The target was ATP-dependent dethiobiotin synthetase BioD.

Target sequence: MNNKIFITGIGTGVGKTIVSACVTEALQADYWKPVQTGLAEGTDTDTVRRLLSNTVTVCHQEAYCLHEPASPHLAARLEKITIDTDFIVQEANRLRPAGRALVMEGAGGLMVPLNEEIFTLDLIGQLQAGVIIVAQNYLGSINHAMLTAKVLKHTGVSVIGWIFGGDEHSNEDDVVRWSGFPKIGRIPQAVQVDKEFIRQQASVLAAPLNALLHDH

Starting minibinder sequence: MSDEEIERRIEEAKKYLKDGDTLEVFRKSYGKHSGLAVKFRRKDNGKDVVRQYLVSTKERLEELIERIR

Computed backbone of the complex, before any changes:
Amino acid sequence: MNNKIFITGIGTGVGKTIVSACVTEALQADYWKPVQTGLAEGTDTDTVRRLLSNTVTVCHQEAYCLHEPASPHLAARLEKITIDTDFIVQEANRLRPAGRALVMEGAGGLMVPLNEEIFTLDLIGQLQAGVIIVAQNYLGSINHAMLTAKVLKHTGVSVIGWIFGGDEHSNEDDVVRWSGFPKIGRIPQAVQVDKEFIRQQASVLAAPLNALLHDH
Amino acid sequence: MSDEEIERRIEEAKKYLKDGDTLEVFRKSYGKHSGLAVKFRRKDNGKDVVRQYLVSTKERLEELIERIR
């Protein structure tokens, strides 16, 4: 199976990096965050590298490692660089491991601009990637989840399903039902996010992930 | 690995640059971190493409050198 998987969220700070680590471990995929913005807390790539247990995964370096804590297009503008999505597509194809998936982590959500003309959603289409949508439950999150789902349905991008985060999950069934996208699973809130936590969550997610990827 | 050693290794890697390539090394401080970064320009399908890498570790430096080759 030859899969490019793109991890997006219903918003910023919804747990995409932890979900990316869990999905990567579950599939023994390679990992790539093509665009990193903001470096005050380190990179998401270094975080994922620290959290993985398996020895098969390669965590690839970013194409654009930007230090400004802003949306990608603005960080790039301030650092006098243009994010080139044709290059990102070519790099994804070069990096994709034979017979294994490449898990790509997005910056923010679907309508985050990468440059003056192109949004993250457009890049997902160029990549021909399957999307995993990361959601959490917070005040206003149903609106954000349904906006995300409606945009994906309108564009016809392939959606693998939802991964929900946290311990509050009263909205999950409604979001799944209204969106029509399947639930892959849920990652509970952890006191400590470490390799053991990631391995445990990956073991839970592996079967539903593989089932949904086989259907696509 | 020290910044000085990283800079030396990058300077040595410039022998792999092709006509039209540029490689600019610079330092950035952000929060409690600092590190070296590189802007690398190379023509791709007739278009100049600039990308920006963090080269703060041995692993990242080795990846950059392989990409330049």

All structures and binding effects described here were predicted by computation, and none was measured at the bench.

The first mutant changed the binder's Asp44 to Phe, in the second strand, and Arg51 to Pro, in a loop. Predicted affinity was higher. Asp44 had only grazed target Phe87 and Gln90, whereas the new ring rested against Phe87, a suitable partner for a nonpolar side chain. Pro51 kept the arginine's contact with target Phe87 but not with Tyr64. Binder Lys39 gained contact with target Ile81, and binder Glu63 a salt bridge to target Arg49, while binder Val50 lost its backbone hydrogen bond to target Tyr64 and binder Tyr53 left target Ala63. Better nonpolar cover of Phe87 may explain the gain, though neither substitution was tested alone. Both were carried forward.

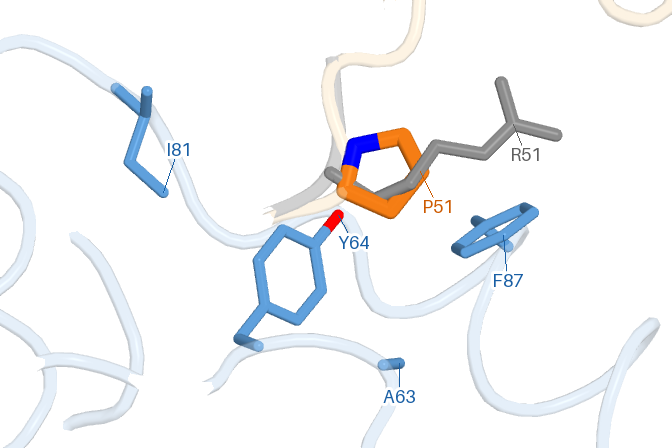
Arg51 to Pro, with the old side chain in gray, the new one in orange, and target Ala63, Tyr64, Ile81 and Phe87 in blue. These views use one predicted model apiece and draw its polar contacts as dashes; the discussion ignores those that don't recur across predictions.

Lys39 to Arg, in the second strand, was paired with Arg67 to Ile, in the second helix. This mutant ranked far below the best design so far. Lys39 had hydrogen-bonded to the backbone of target Glu79 and leaned on Ile81, but arginine made no lasting contact despite its matching charge. Ile67 touched target Gln61 and gave up the salt bridge to Glu91. Escaping the like charge of target Arg94, and a new contact between binder Phe44 and target Asp86, apparently did not offset these losses.

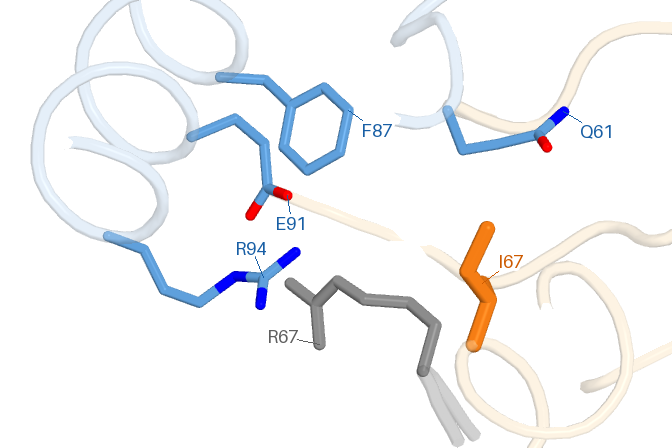
Arg67 to Ile, with target Gln61, Phe87, Glu91 and Arg94.

Arg60 to Asn, alone in the second helix, gave a much poorer predicted binder. Arg60 had formed salt bridges with target Asp46 and Glu62 and a hydrogen bond with Thr43. With asparagine there, the binder could not be placed reliably on the target. A short, neutral side chain probably could not serve this acidic patch, even though it removed a positive charge near target Arg49.

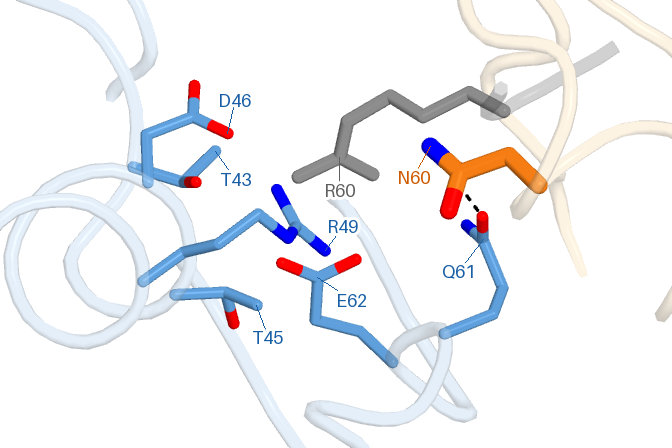
Arg60 to Asn, with target Thr43, Asp46, Arg49 and Glu62.

The next mutant combined Pro51 to Leu with Arg60 to Gln, and its predicted affinity was far lower. No dependable bound structure emerged, so it was unclear whether leucine could take over the contact with target Phe87. Glutamine is longer than asparagine but equally uncharged, and the missing salt bridges to target Asp46 and Glu62 could account for the fall without any harm from leucine.

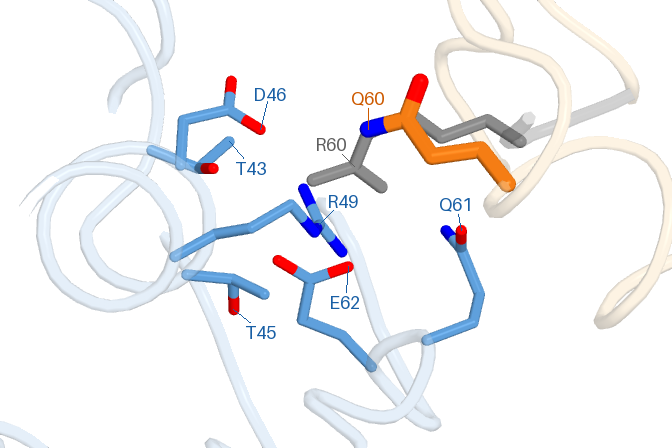
Arg60 to Gln, with target Thr43, Asp46, Arg49 and Glu62.

In the third strand, Lys47 to Trp was expected to reduce affinity sharply. The lysine had paired its charge with target Asp84 and Asp86, and the mutant's position on the target was uncertain. A bulky, neutral ring was presumably a poor match for these neighboring carboxylates.

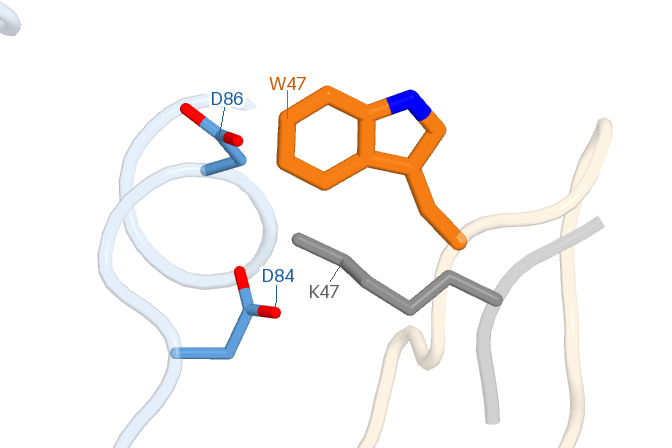
Lys47 to Trp, overlaid on the earlier design's pose, with target Asp84 and Asp86.

Lys28 to Glu, in the first strand, together with Lys39 to Ala ranked much lower. Lys28 had lain against target His67, and Lys39 had reached target Glu79 and Ile81. The new complex was too uncertain to read contacts from. Alanine cannot supply the lysine's hydrogen bond, and the pair made the binder more negative near an acidic target residue, so either substitution could have been responsible.

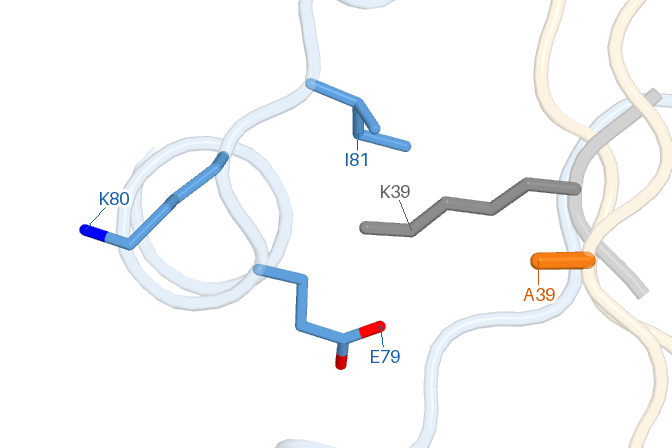
Lys39 to Ala, with target Glu79, Lys80 and Ile81.

Changing Gln52 to Glu, in the fourth strand, and Arg67 to Asp produced a far poorer predicted binder. Gln52 had paired backbone to backbone with target Ala63 and Cys65, and also hydrogen-bonded to the Cys65 backbone and to Glu79. No convincing arrangement was found for the mutant. Glutamate lacks the amide's hydrogen-bond donor, and the new acids would have faced target Glu79 and Glu91, making repulsion plausible at both sites.

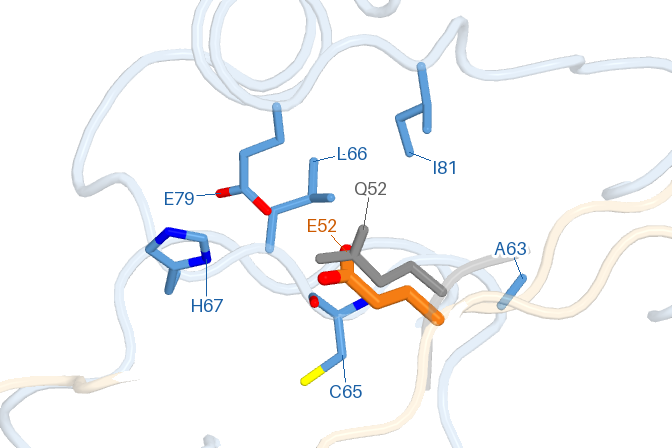
Gln52 to Glu, overlaid on the earlier design's pose, with target Ala63, Cys65, Leu66 and Glu79.

Glu63 to Gln, in the second helix, was expected to enhance affinity greatly. The glutamate had formed a salt bridge with target Arg49, while touching Gln61 and hydrogen-bonding to it through the binder backbone. Glutamine gave up the salt bridge but kept the rest, adding hydrogen bonds to the backbone of target Cys59 and Gln61 and contact with His60. An amide can donate to backbone carbonyls where a carboxylate cannot, which likely explains the gain. Gln63 was carried forward.

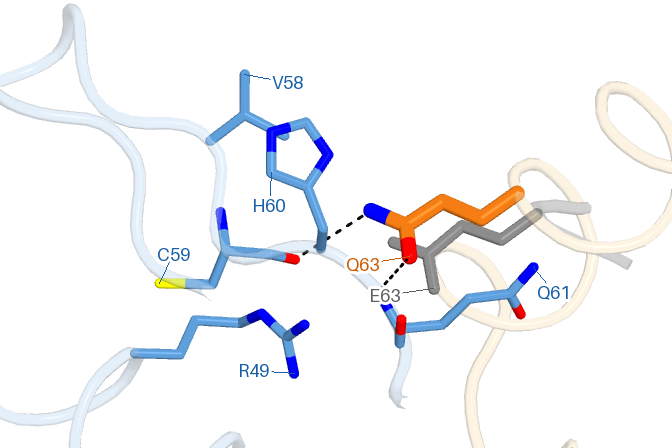
Glu63 to Gln, with target Arg49, Cys59, His60 and Gln61.

His33 to Asn, in the second strand, left predicted affinity about where it was. Although His33 had contacted target Ala40 in the starting design, it had no persistent partner in the best design so far, and asparagine found none either. The histidine stayed.

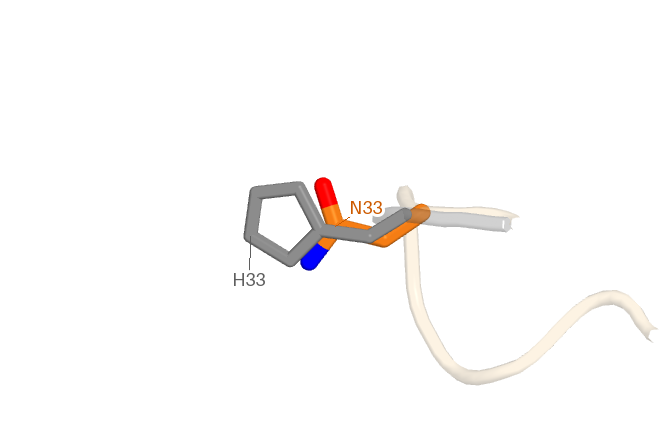
His33 to Asn, with no target residue near enough to be drawn.

With Glu59 to Gly and Arg67 to Ser, both in the second helix, predicted affinity dropped steeply. The original residues had formed salt bridges with target Arg49 and Glu91, respectively, and the mutant had no well-defined binding position. Neither replacement can pair charges, and glycine may also have loosened the helix that presents binder Arg60 and Gln63.

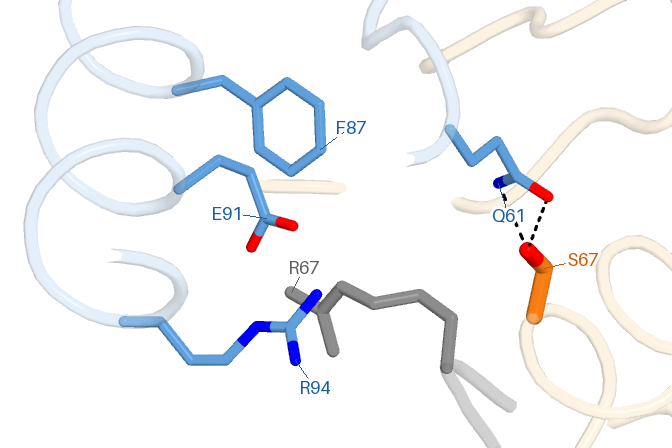
Arg67 to Ser, with target Gln61, Phe87, Glu91 and Arg94.

A mutant carrying Phe44 to Tyr and Glu59 to Gln ranked about level with the best design so far and was not kept. Tyrosine preserved the aromatic contact with target Phe87. Gln59 lost the salt bridge to target Arg49, while binder Tyr30 gained contact with target His67. Unless opposing effects cancelled, either ring suited position 44 and the Glu59 salt bridge was dispensable.

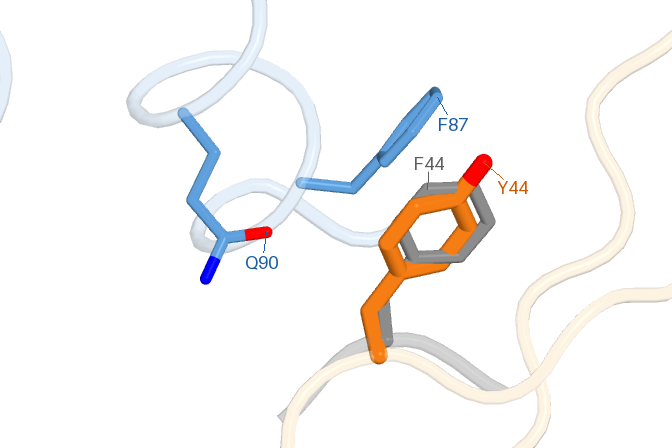
Phe44 to Tyr, with target Phe87 and Gln90.

Lys47 to Arg with Arg60 to Tyr made a poorer predicted binder. Arg47 retained the salt bridges to target Asp84 and Asp86. Tyr60 hydrogen-bonded to target Arg49 and Glu62 and lay against them and Gln61, and the backbones of binder Tyr60 and Leu54 bonded to target Gln61. However, the links to target Thr43 and Asp46 and the charge pairing with Glu62 were gone. Position 60 therefore seemed the likelier cause, with neutral contacts failing to replace charged ones.

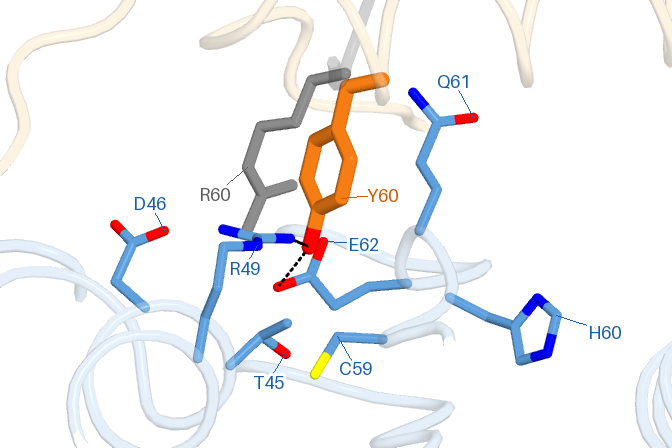
Arg60 to Tyr, with target Asp46, Arg49, Gln61 and Glu62.

Glu59 to Met and Leu64 to Arg, both in the second helix, were together expected to reduce affinity by a wide margin. The binder's placement became unreliable. Methionine could not form the salt bridge to target Arg49, but that loss had been tolerated in the Gln59 mutant. Leu64 had only brushed target Gln61, so the contacts explained little. Arginine there may have disturbed how the helix sat against the rest of the binder.

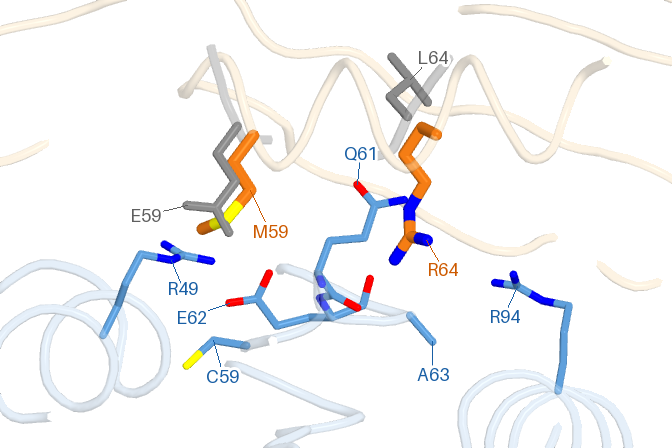
Leu64 to Arg and Glu59 to Met, overlaid on the earlier design's pose, with target Arg49, Gln61, Glu62 and Arg94.

Val25 to Ile, in the first strand, and Ala37 to Ile, in the second, gave a better predicted binder. Position 25 had no sustained target contact before or after, and Ile37 came just within reach of target Leu39 and Cys65, which alanine had not. Binder Lys28 lost a salt bridge to target Glu79. These contacts did not explain the gain, although larger side chains that favor strands might have firmed up the binder's sheet. Both substitutions were carried forward.

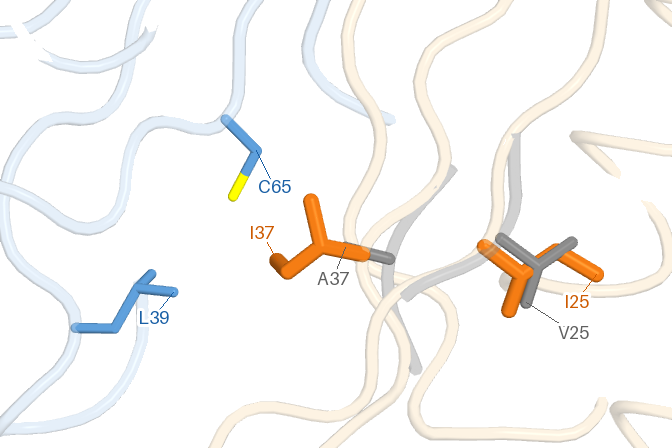
Ala37 to Ile and Val25 to Ile, with target Leu39 and Cys65.

Ser2 to Thr, in the loop at the binder's amino terminus, made no appreciable difference to predicted affinity. Neither residue engaged the target, and the serine was retained.

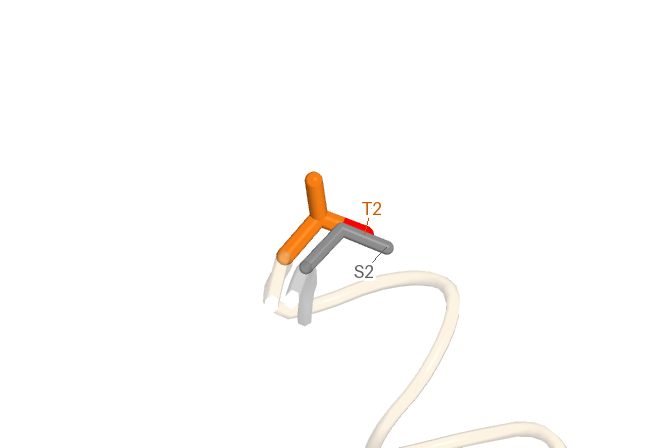
Ser2 to Thr, with no target residue close enough to appear.

Pro51 to Asn ranked about the same as the best design so far. Asparagine kept the contact with target Phe87 and added hydrogen bonds to Tyr64 and the backbone of Ala63. Binder Gln52 gained contact with target Ile81, and binder Arg67 shifted its packing from target Arg94 to Phe87 and Glu91. The new hydrogen bonds may only have repaid the cost of taking polar groups out of water. Proline remained.

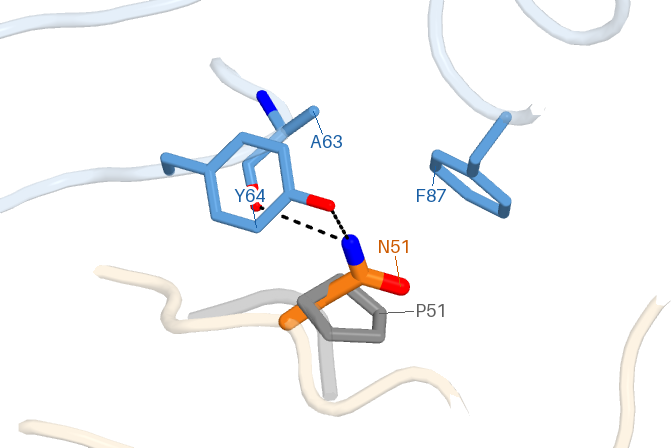
Pro51 to Asn, with target Ala63, Tyr64 and Phe87.

When Gln52 to His was combined with Gln63 to Glu, predicted affinity was much lower. His52 preserved the backbone pairing with target Ala63 and Cys65 and nestled against Tyr64, Cys65, Leu66 and Ile81, but lost the side-chain hydrogen bonds to Cys65 and Glu79. Glu63 merely touched target Gln61. Binder Lys39 also lost its bond to the target Glu79 backbone, and binder Tyr53 its contact with target Glu62. Undoing the earlier gain at position 63 probably contributed, leaving the histidine's share unknown.

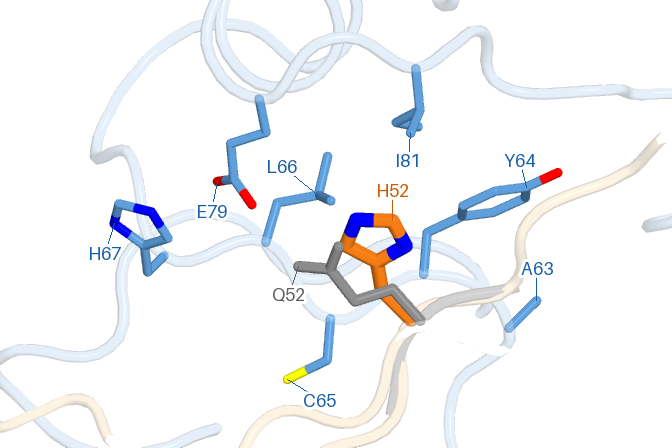
Gln52 to His, with target Ala63, Tyr64, Cys65, Leu66, Glu79 and Ile81.

Pro51 to Arg and Gln63 to Glu restored two starting residues, and the mutant ranked lower. Arg51 still lay against target Phe87. Glu63 kept its packing and backbone hydrogen bond with target Gln61, but lacked the amide's bonds to the Cys59 and Gln61 backbone and its contact with His60. Binder Lys47 lost its salt bridge to target Asp86, while binder Gln52 gained contact with target Ile81. The missing amide was again a likely cause.

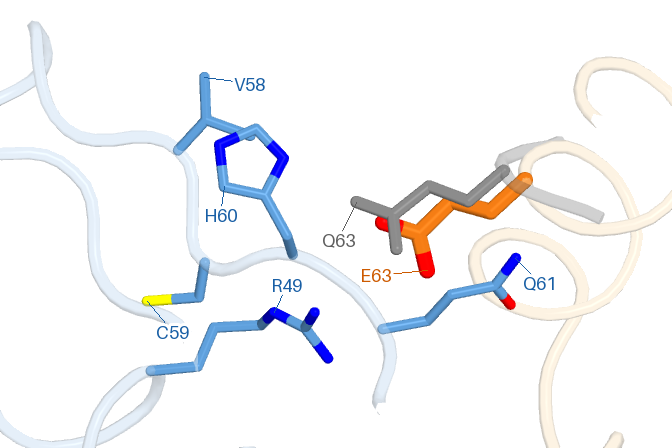
Gln63 to Glu, with target Arg49, Cys59, His60 and Gln61.

The best design overall carried Val25 to Ile, Ala37 to Ile, Asp44 to Phe, Arg51 to Pro and Glu63 to Gln. It was a far better predicted binder than the starting design, and its interface was modelled with confidence.

Final sequence: MSDEEIERRIEEAKKYLKDGDTLEIFRKSYGKHSGLIVKFRRKFNGKDVVPQYLVSTKERLEQLIERIR

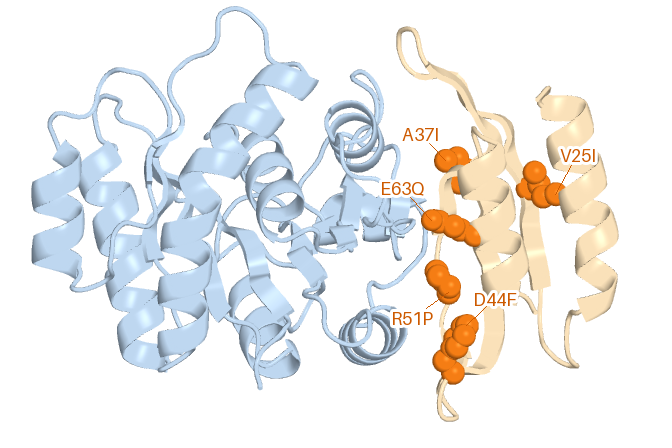
The whole final complex, with the target in pale blue, the binder in pale orange, and side chains that differ from the start as orange spheres.

Taken together, the predictions favored a binder that paired a strand with the backbone of target Ala63 and Cys65 through Gln52, whose amide also reached target Glu79. On the binder's second helix, they favored a neutral amide at position 63 for the backbone of target Cys59 and Gln61, the clearest single gain, and arginine at position 60 for target Thr43, Asp46 and Glu62. Binder position 47 called for a positive charge facing target Asp84 and Asp86.

On the less direct evidence of paired substitutions, the predictions also favored an aromatic ring at binder position 44 against target Phe87, Lys39 beside target Glu79 and Ile81, Arg67 opposite target Glu91, and isoleucines at binder positions 25 and 37. Binder position 51 accepted proline or asparagine, and positions 2, 33 and 59 tolerated mild changes. The predictions argued against removing the binder's positive charges at 47 or 60 and against an acid at 63. Less certainly, they disfavored acids at 28, 52 or 67, and glycine at 59 or arginine at 64 in the contacting helix.